An arginine on a short helix is the most distinctive residue of this site on the BppU N-terminal domain-containing protein, and both chains of the antibody Fv binder converge on it. Every complex described here is modelled, and the binding outcomes are predictions drawn from those models, not measurements.

Target sequence: MSNFVFKRGDTFNLNLQLVDMDDALQYPANDVRRAIDLTGYTFTSQVKTLDGTAVATLTCAVLNQSTQKGWLNVKSEASTAAWPLGLCQMDIKAVVSGTTQHTETLTFQVIDGVTA

Starting Fv: VH: QVQLVESGGGVVRPGRSLRLSCAASGFTFSDHIMNWVRQAPGKGLEWVAYITSDGNDKYYRDSVKGRFTISRDDSKNTLYLQMNSLRTEDTAVYYCARESLIDPDNSPPTNVIDVWGLGTTVTVSS VL: DIVMTQSPLSLSVTPGEPASISCRSSQSLLRIGGNIFLDWYLQKPGHSPQLLIYLASNRFSGVPDRFSGSGSGTEYTLKISRVEAEDVGVYYCMQDYSLPLTFGQGTKLEIK

The two are predicted to dock like this:
């Protein structure tokens, strides 16, 4: 469960690494063999309020898998200034070879910034 | 030239201890995961232990847990295996083995064991 | 632990003829993302092992193209299209899907 805070109006731009967290592998968390090769994947992502009201559709871009295996950029191309205050949630839908999966849901708090 | 040279093998009685060393040269030792792999006389290869490049994570085959300790000293480019409470089934040639990140063109990276030492012989007998 | 089972354990081949070595794993070595964590090694007589094939099918640098690897699920094959005298030795499959790393029993290749 994530507890990060986002100030609306800021750029929403995340770099995320998709890794296999199966404890049976026994490799440490940063072993390259846990990183998932994203070649051939299609990604989509949305931000919604906790009650399911749509907030944003995010753009997903797979980074160079030869240098950043498992890395994905997820960002809002549109302004975030109108995002609702309070808890929002997001995940990433991944499709490869006809198989669809979602990442774990990331929950975060949208607040106002102090400086105008 | 990349090279791994093991030493410290010998003949010992059961219950005794040995410390193996592996001197590394020709590469940046601190960048690499290191392994010990052994081979009993006339038998196949058997992985023994693994240590991460930063030395923070160590893993062992079950039959040696609690008896063997893998360690590294990056200032000396040396890998170690401390072998306590030796048993006759520990008799083998012990290889030091380097893991490297392979990053071929247009392929995602992975680690492979790409360099092996010449081996040092440990004999545990009454 | 993942058990690796090789067959045959011994193989005699006339020079110039093909050879095929099988390896079976006790579970799939296919990871999320499509990689298959299966490597092949050759140990020539009197020498330490050397890497031939990684990720089931990729030849390591300097390995002749007469060596090829394939497989899926739990079945993997190393093929030598035309065996040469320098190919004698013991061939091992190994998995690095998970720790502990495990090897097959070995396949001894000899020239007739």
């Amino acid at each position: 469960m994530s507890n990060f805070v986002f100030k609306r109006g800021d750029t929403f731009n995340l770099n995320l690494q998709l890794v296999d967290m199966d404890d049976a592998l026994q490799y440490p968390a940063n072993d390259v063999r846990r990183a998932i090769d994203l070649t051939g994947y299609t990604f989509t992502s949305q931000v919604k309020t906790l009650d399911g009201t749509a907030v944003a559709t995010l753009t997903c871009a797979v980074l160079n898998q030869s240098t950043q295996k498992g890395w994905l950029n997820v960002k809002s191309e549109a302004s975030t200034a109108a995002w609702p205050l309070g808890l929002c949630q997001m995940d990433i839908k991944a499709v490869v070879s006809g198989t669809t999966q979602h990442t774990e849901t990331l929950t975060f708090q949208v607040i106002d910034g102090v400086t105008a | 030239q990349v090279q791994l040279v093991e030493s410290g093998g010998g003949v010992v009685r059961p219950g005794r201890s040995l410390r193996l060393s592996c001197a590394a040269s020709g590469f940046t030792f601190s960048d690499h995961i290191m392994n010990w792999v052994r081979q009993a006389p006339g038998k196949g290869l058997e992985w023994v232990a693994y240590i991460t490049s930063d030395g923070n994570d160590k893993y062992y085959r079950d039959s040696v847990k609690g008896r063997f300790t893998i360690s590294r000293d990056d200032s000396k480019n040396t890998l170690y295996l401390q072998m306590n409470s030796l048993r006759t089934e520990d008799t083998a040639v012990y290889y030091c083995a380097r893991e490297s990140l392979i990053d071929p063109d247009n392929s995602p990276p992975t680690n492979v064991i790409d360099v092996w030492g010449l081996g040092t012989t440990v004999t545990v007998s009454s | 632990d993942i058990v690796m089972t090789q067959s045959p354990l011994s193989l005699s081949v006339t020079p110039g003829e093909p050879a095929s070595i099988s390896c079976r794993s006790s579970q799939s070595l296919l990871r999320i993302g499509g990689n298959i964590f299966l490597d092949w090694y050759l140990q020539k007589p009197g020498h330490s092992p050397q890497l031939l094939i990684y990720l089931a099918s990729n030849r390591f640098s300097g390995v002749p193209d007469r060596f090829s690897g394939s497989g899926s699920g739990t079945e993997y094959t190393l093929k030598i299209s035309r065996v040469e005298a320098e190919d004698v030795g013991v061939y091992y499959c190994m998995q690095d899907y998970s720790l502990p790393l495990t090897f097959g029993q070995g396949t001894k290749l000899e020239i007739k």

Numbering runs sequentially along each chain, with no antibody scheme. Binder residues are marked heavy or light, and all others belong to the target.

At the start, that arginine, Arg33, forms salt bridges with heavy Glu99 and light Asp96 and lies against light Phe37 and heavy Asn111. The light chain also gathers around target Leu25, Gln26 and Tyr27, while the heavy CDR-H3 loop reaches across Val32 toward Ser66 and Lys69.

## Variant 1

The heavy Asn111Asp/light Tyr97Phe variant is a drop, predicted to bind worse than the start. Before the swaps, heavy Asn111 rests against target Arg33 and light Tyr97 against Leu25. The variant adds a charge and removes a hydroxyl, but it yields no reliable pose, so neither change can be singled out.

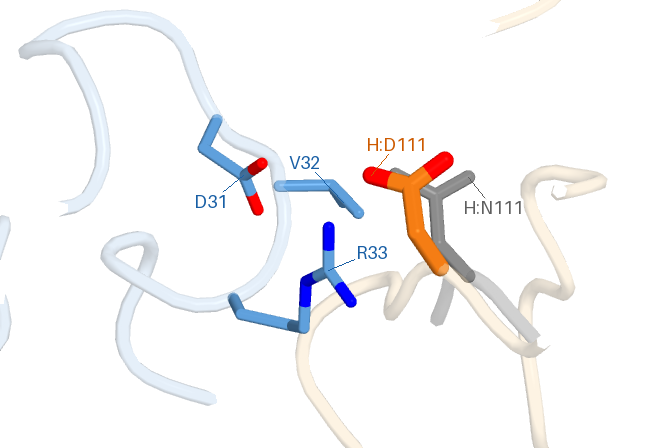
Heavy Asn111Asp is laid onto the earlier pose near target Asp31, Val32 and Arg33, with the old side chain gray, the new one orange and the target's residues blue. The close-ups each come from a single predicted structure, whose polar contacts are dashed; the discussion ignores those that don't recur across predictions.

## Variant 2

The heavy Ile33Leu swap compromises predicted affinity. The isoleucine, in CDR-H1, only grazes target Asp31 and Arg33, and the leucine version cannot be placed with confidence. Such light contact does not explain the loss, though the β-branched side chain may help shape the binder's own surface.

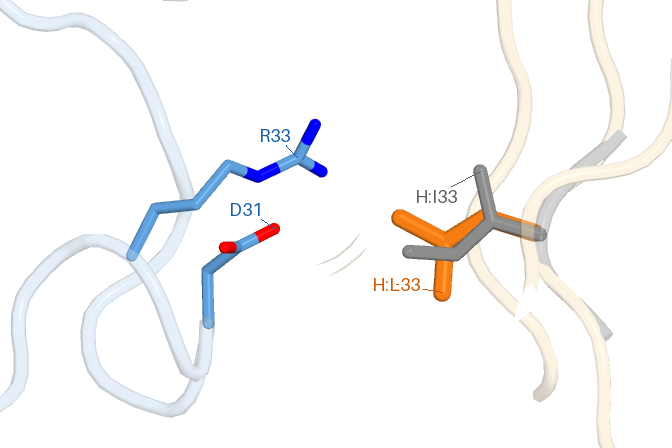
Heavy Ile33Leu is laid onto the earlier pose beside target Asp31 and Arg33.

## Variant 3

In the light Ile32Pro/Gly33Ser variant, modelled binding is far weaker than in the running best, which is still the start. In CDR-L1, light Ile32 leans on target Ile36, and light Gly33 skims Ile36, Asp37 and Tyr41. The new contacts are uncertain. Adding proline and removing glycine both restrict the backbone, which may distort this loop.

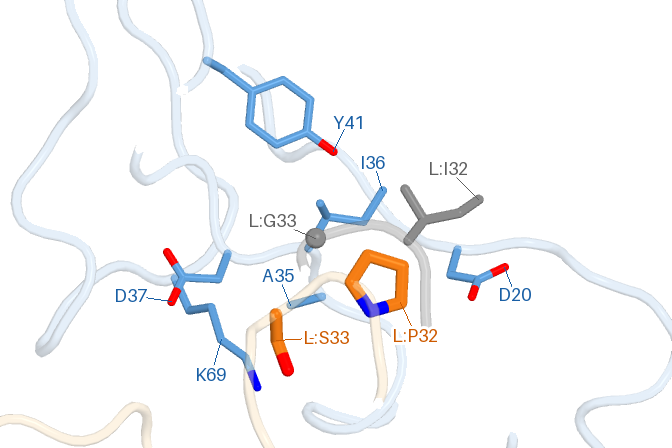
Light Ile32Pro/Gly33Ser is shown with target Ile36, Asp37 and Tyr41.

## Variant 4

For this binder, heavy Pro109Ala helps predicted binding, and the variant becomes the running best. Alanine gives up the proline's packing against target Val32 and Ser66 but keeps both its contact and its backbone hydrogen bond with Lys69. Elsewhere, the heavy Ser107 backbone now bonds to Ser66, and light Asn35 to Asp37 and Lys69. Removing the ring plausibly lets CDR-H3 settle into a better fit.

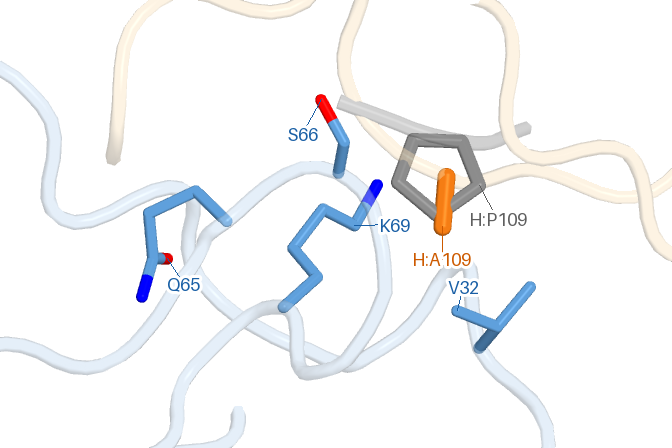
Heavy Pro109Ala is shown with target Val32, Gln65, Ser66 and Lys69.

## Variant 5

Incorporating light Asp96Ser is expected to leave affinity about the same, so the running best stands. Serine keeps the backbone hydrogen bond to target Tyr27 but loses the salt bridge to Arg33, and heavy Pro108 slips off Asp37. That bridge seems dispensable, perhaps because heavy Glu99 still offsets the arginine's charge.

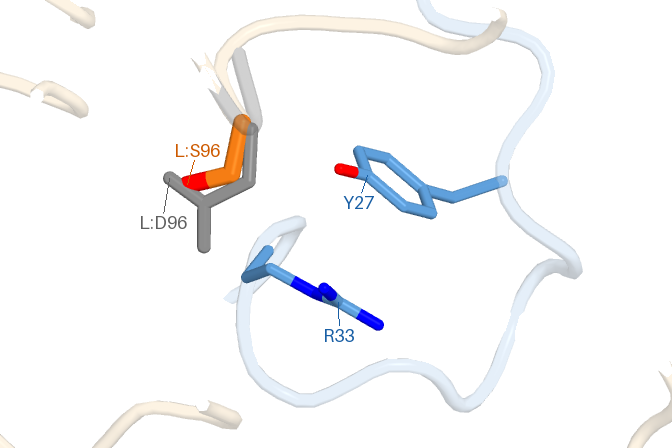
Light Asp96Ser appears beside target Tyr27 and Arg33.

## Variant 6

As a result of light Ile32Val/Ser98Val, computed affinity falls, and the pair is set aside. The partners are unchanged: light Val32 meets target Ile36, and light Val98 meets Leu25. The contacts therefore leave the decline unexplained. A shorter side chain against Ile36 or the missing serine hydroxyl could each contribute.

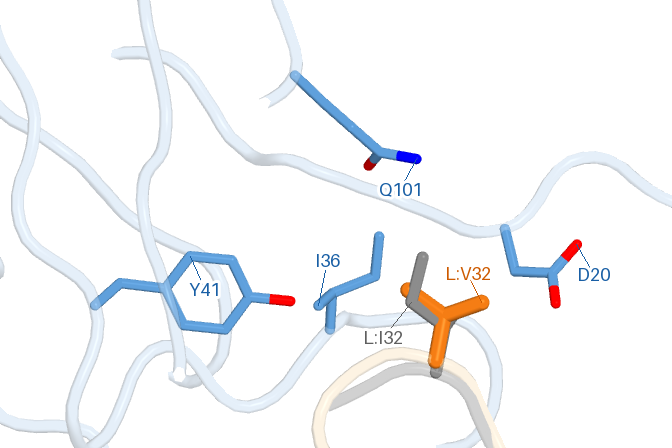
Light Ile32Val appears with target Asp20, Ile36, Tyr41 and Gln101.

## Variant 7

The light Tyr97Arg variant is a drop, with far worse predicted binding. The tyrosine, in CDR-L3, lies against target Leu25, while the arginine version gives no trustworthy complex. A flexible, charged side chain is probably a poor substitute for an aromatic ring beside this hydrophobic residue.

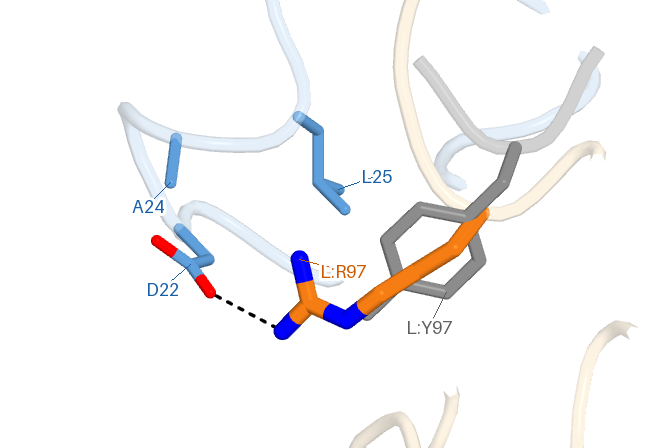
Light Tyr97Arg is drawn with target Asp22, Ala24 and Leu25.

## Variant 8

The heavy Ile33Tyr/light Ile32Arg pair leaves predicted affinity roughly intact and is not carried forward. Heavy Tyr33 remains at the fringe of the interface. Light Arg32 still packs against target Ile36, presumably through its aliphatic stem, and adds a hydrogen bond to Gln101. Heavy Asp57 gains contact with Pro28, while heavy Tyr50 loses its bond to Asp31, so gains and losses may cancel.

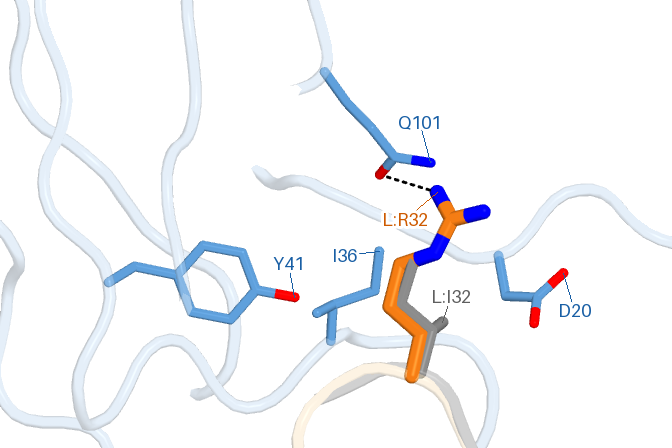
Light Ile32Arg is drawn with target Asp20, Ile36, Tyr41 and Gln101.

## Variant 9

In the light Ile32Leu/Gly33Pro variant, the predicted hold on the target is far weaker than in the running best. The pose is too uncertain to tell whether contact with target Ile36 survives. As in variant 3, a proline enters CDR-L1 and the glycine leaves, suggesting a backbone problem, although the leucine may share the blame.

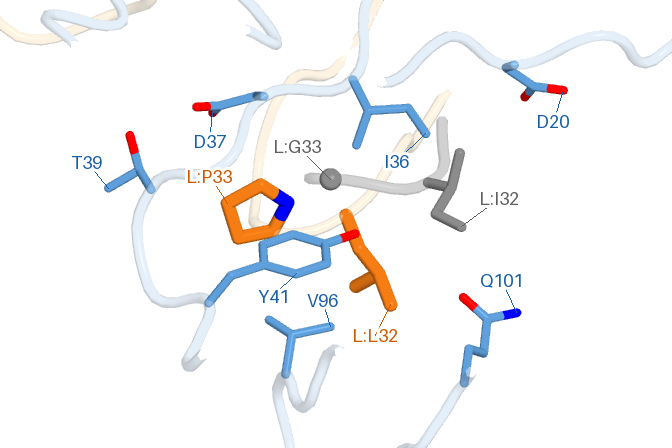
Light Ile32Leu/Gly33Pro is shown near target Ile36, Asp37 and Tyr41.

## Variant 10

For this binder, heavy Tyr59Leu/light Asn35Glu helps modelled binding, and both swaps enter the running best. Light Asn35 hydrogen-bonds to target Asp37 and Lys69, whereas the glutamate packs against both and forms a salt bridge with Lys69.

Heavy Leu59 stays against Gln26 but lacks the tyrosine's bond to that residue's backbone and its contact with Pro28. Heavy Tyr50 and heavy Asp57 now cover Pro28, with the former leaving Tyr27. The new charge pair is a plausible source of the gain, but neither swap is tested alone.

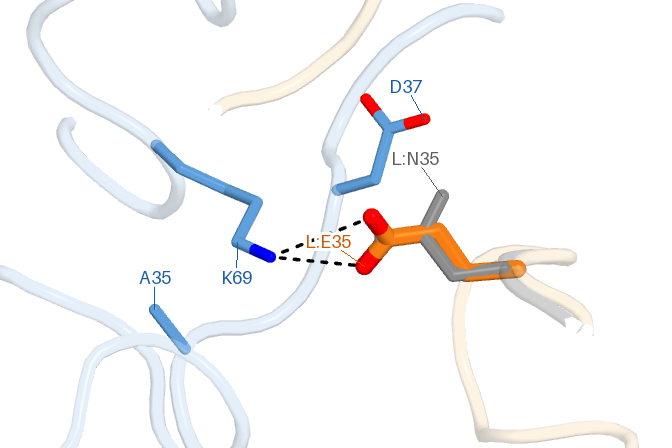
Light Asn35Glu is shown with target Ala35, Asp37 and Lys69.

## Variant 11

Incorporating heavy Ala109Gly/Asn111Leu is predicted to make little difference to affinity, and the running best is unchanged. Glycine keeps the backbone bonds to target Gln65 and Lys69 and also bonds to Ser66. Leucine reaches Arg33 as well as Val32, and heavy Asp103 meets Thr67. These additions may be offset as heavy Leu101 leaves Val32 and heavy Pro108 leaves Lys69.

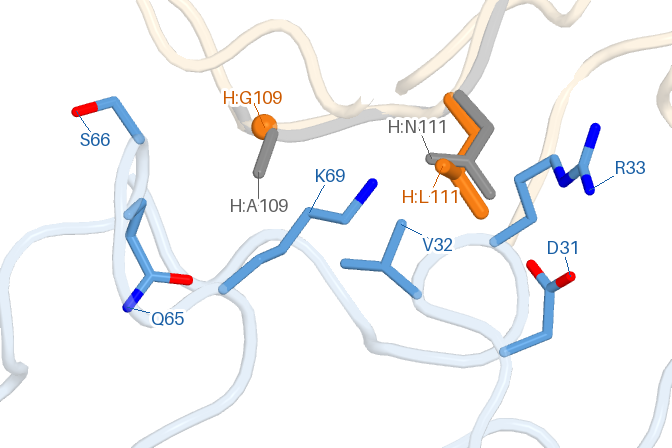
Heavy Ala109Gly/Asn111Leu appears with target Val32, Arg33, Gln65, Ser66 and Lys69.

## Variant 12

As a result of heavy Ser107Val/Ala109Leu, predicted affinity is gained, and this variant takes over as the running best. Heavy Leu109 retains the backbone bonds to target Gln65 and Lys69 and adds packing against Val32 and Ser66. Where heavy Ser107 only brushes Ser66, the valine's backbone hydrogen-bonds to it, as does that of heavy Asn106. Together the swaps appear to seat CDR-H3 more snugly along this target loop.

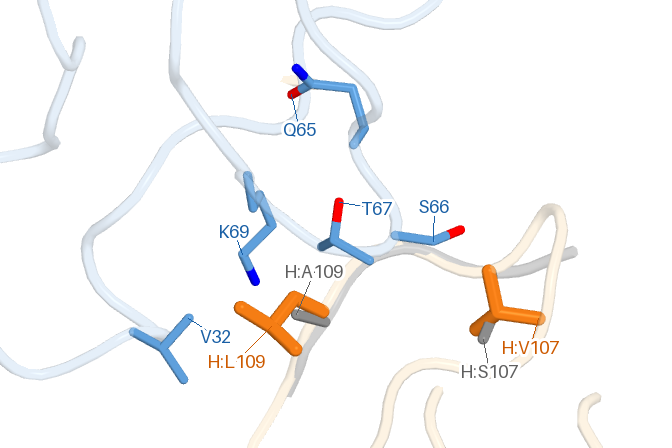
Heavy Ser107Val/Ala109Leu appears with target Val32, Gln65, Ser66 and Lys69.

## Variant 13

The heavy Asp57Phe/light Arg31Ile variant is a drop, computed to bind far worse. Light Ile31 still touches target Leu25 but cannot supply the arginine's hydrogen bond to the Arg33 backbone. Heavy Phe57 stays on Pro28, yet heavy Tyr50 loses Pro28 and heavy Leu59 loses Gln26. The missing bond, crowding in CDR-H2, or both could be responsible.

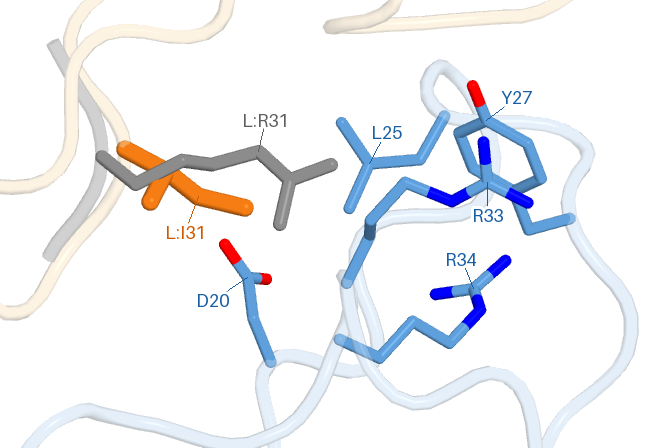
Light Arg31Ile is drawn with target Leu25, Tyr27, Arg33 and Arg34.

## Variant 14

The heavy Leu109Pro/light Gly33Ser pair compromises predicted affinity and is not kept. Proline holds on to target Ser66 and Lys69 but loses Val32 and the backbone bond to Gln65, consistent with its lack of an amide hydrogen. Heavy Pro104, heavy Asn106 and heavy Val107 all lose their backbone bonds to Ser66.

Light Ser33 gains contact with Asp37, and the light Leu99 backbone bonds to Gln26. The losses point toward the proline, echoing variant 4, though the serine cannot be cleared.

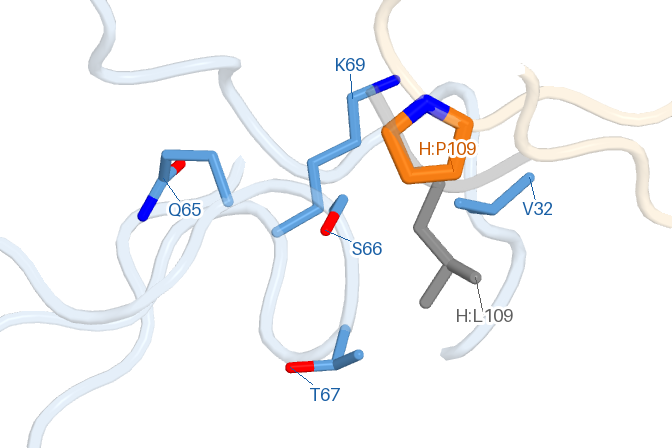
Heavy Leu109Pro is drawn with target Val32, Gln65, Ser66 and Lys69.

## Variant 15

In the heavy Asp103Thr/Leu109Ala variant, modelled binding is about as strong as in the running best, which stays in place. Alanine preserves the backbone bonds to target Gln65 and Lys69 but gives up packing against Val32 and Ser66. Heavy Thr103 settles onto Ser66 and Thr67, which the aspartate hardly reaches, and heavy Asn111 picks up Arg33. Either these contacts compensate or the leucine side chain contributes little.

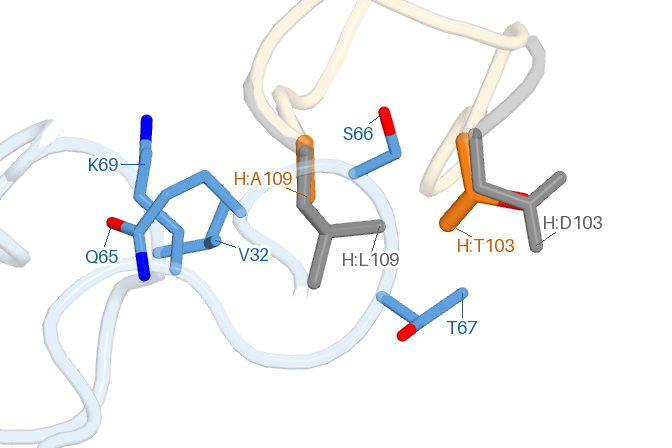
Heavy Asp103Thr/Leu109Ala is shown with target Val32, Gln65, Ser66, Thr67 and Lys69.

## Variant 16

For this binder, heavy Tyr50Glu/Leu109Arg severely hinders predicted binding and is discarded. Heavy Tyr50 packs against target Tyr27 and Pro28 and hydrogen-bonds to Asp31. Glutamate trades all of that for a salt bridge to Arg33, while putting its negative charge close to Asp31.

Heavy Arg109 bonds to Ser66 and Lys69 but loses Val32 and Gln65, and heavy Asn106 and heavy Val107 release Ser66. Heavy Leu59 shifts from Gln26 to Pro28, and light Glu35 comes near the like-charged Asp37. Repulsion and lost packing probably both contribute.

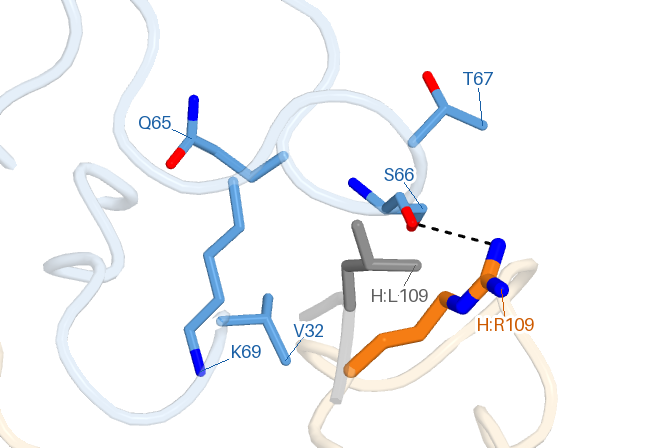
Heavy Leu109Arg is shown with target Val32, Gln65, Ser66 and Lys69.

## The resulting design

The best design overall is variant 12, predicted to bind far better than the start, with a confidently modelled interface. Relative to the start, it carries heavy Tyr59Leu/Ser107Val/Pro109Leu and light Asn35Glu.

Final Fv: VH: QVQLVESGGGVVRPGRSLRLSCAASGFTFSDHIMNWVRQAPGKGLEWVAYITSDGNDKLYRDSVKGRFTISRDDSKNTLYLQMNSLRTEDTAVYYCARESLIDPDNVPLTNVIDVWGLGTTVTVSS VL: DIVMTQSPLSLSVTPGEPASISCRSSQSLLRIGGEIFLDWYLQKPGHSPQLLIYLASNRFSGVPDRFSGSGSGTEYTLKISRVEAEDVGVYYCMQDYSLPLTFGQGTKLEIK

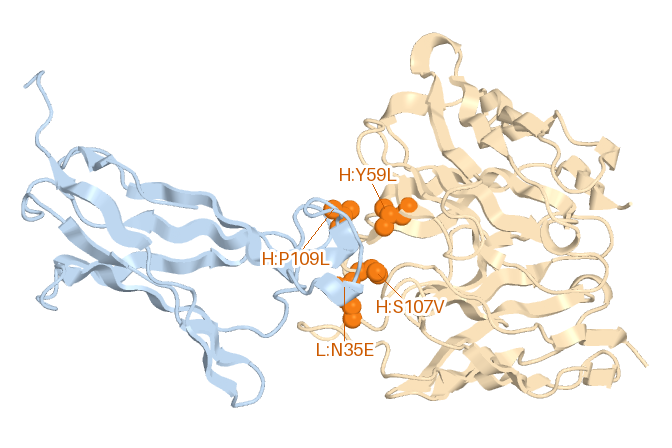
The whole final complex is shown with the target pale blue, the binder pale orange and the side chains that differ from the start as orange spheres.

The predictions favor a binder that meets target Arg33 with an acid at heavy 99, an aromatic ring at light 37 and an arginine at light 31 that bonds to its backbone. The acid at light 96 appears optional. Along target Leu25 to Pro28, the favored design has tyrosines at light 97 and heavy 50 and leucines at light 99 and heavy 59. Ile36 is served by isoleucine at light 32, with arginine tolerated in one pairing, and Lys69 by glutamate at light 35.

At target Gln65, Ser66 and Lys69, the predictions favor a CDR-H3 able to make backbone hydrogen bonds, with valine at heavy 107 and leucine or alanine at heavy 109. They argue against proline at heavy 109, arginine at light 97 and leucine at heavy 33. On the less direct evidence of paired swaps, they also disfavor proline at light 32 or 33, replacing light Gly33 or light Arg31, and placing an acid at heavy 50 beside target Asp31.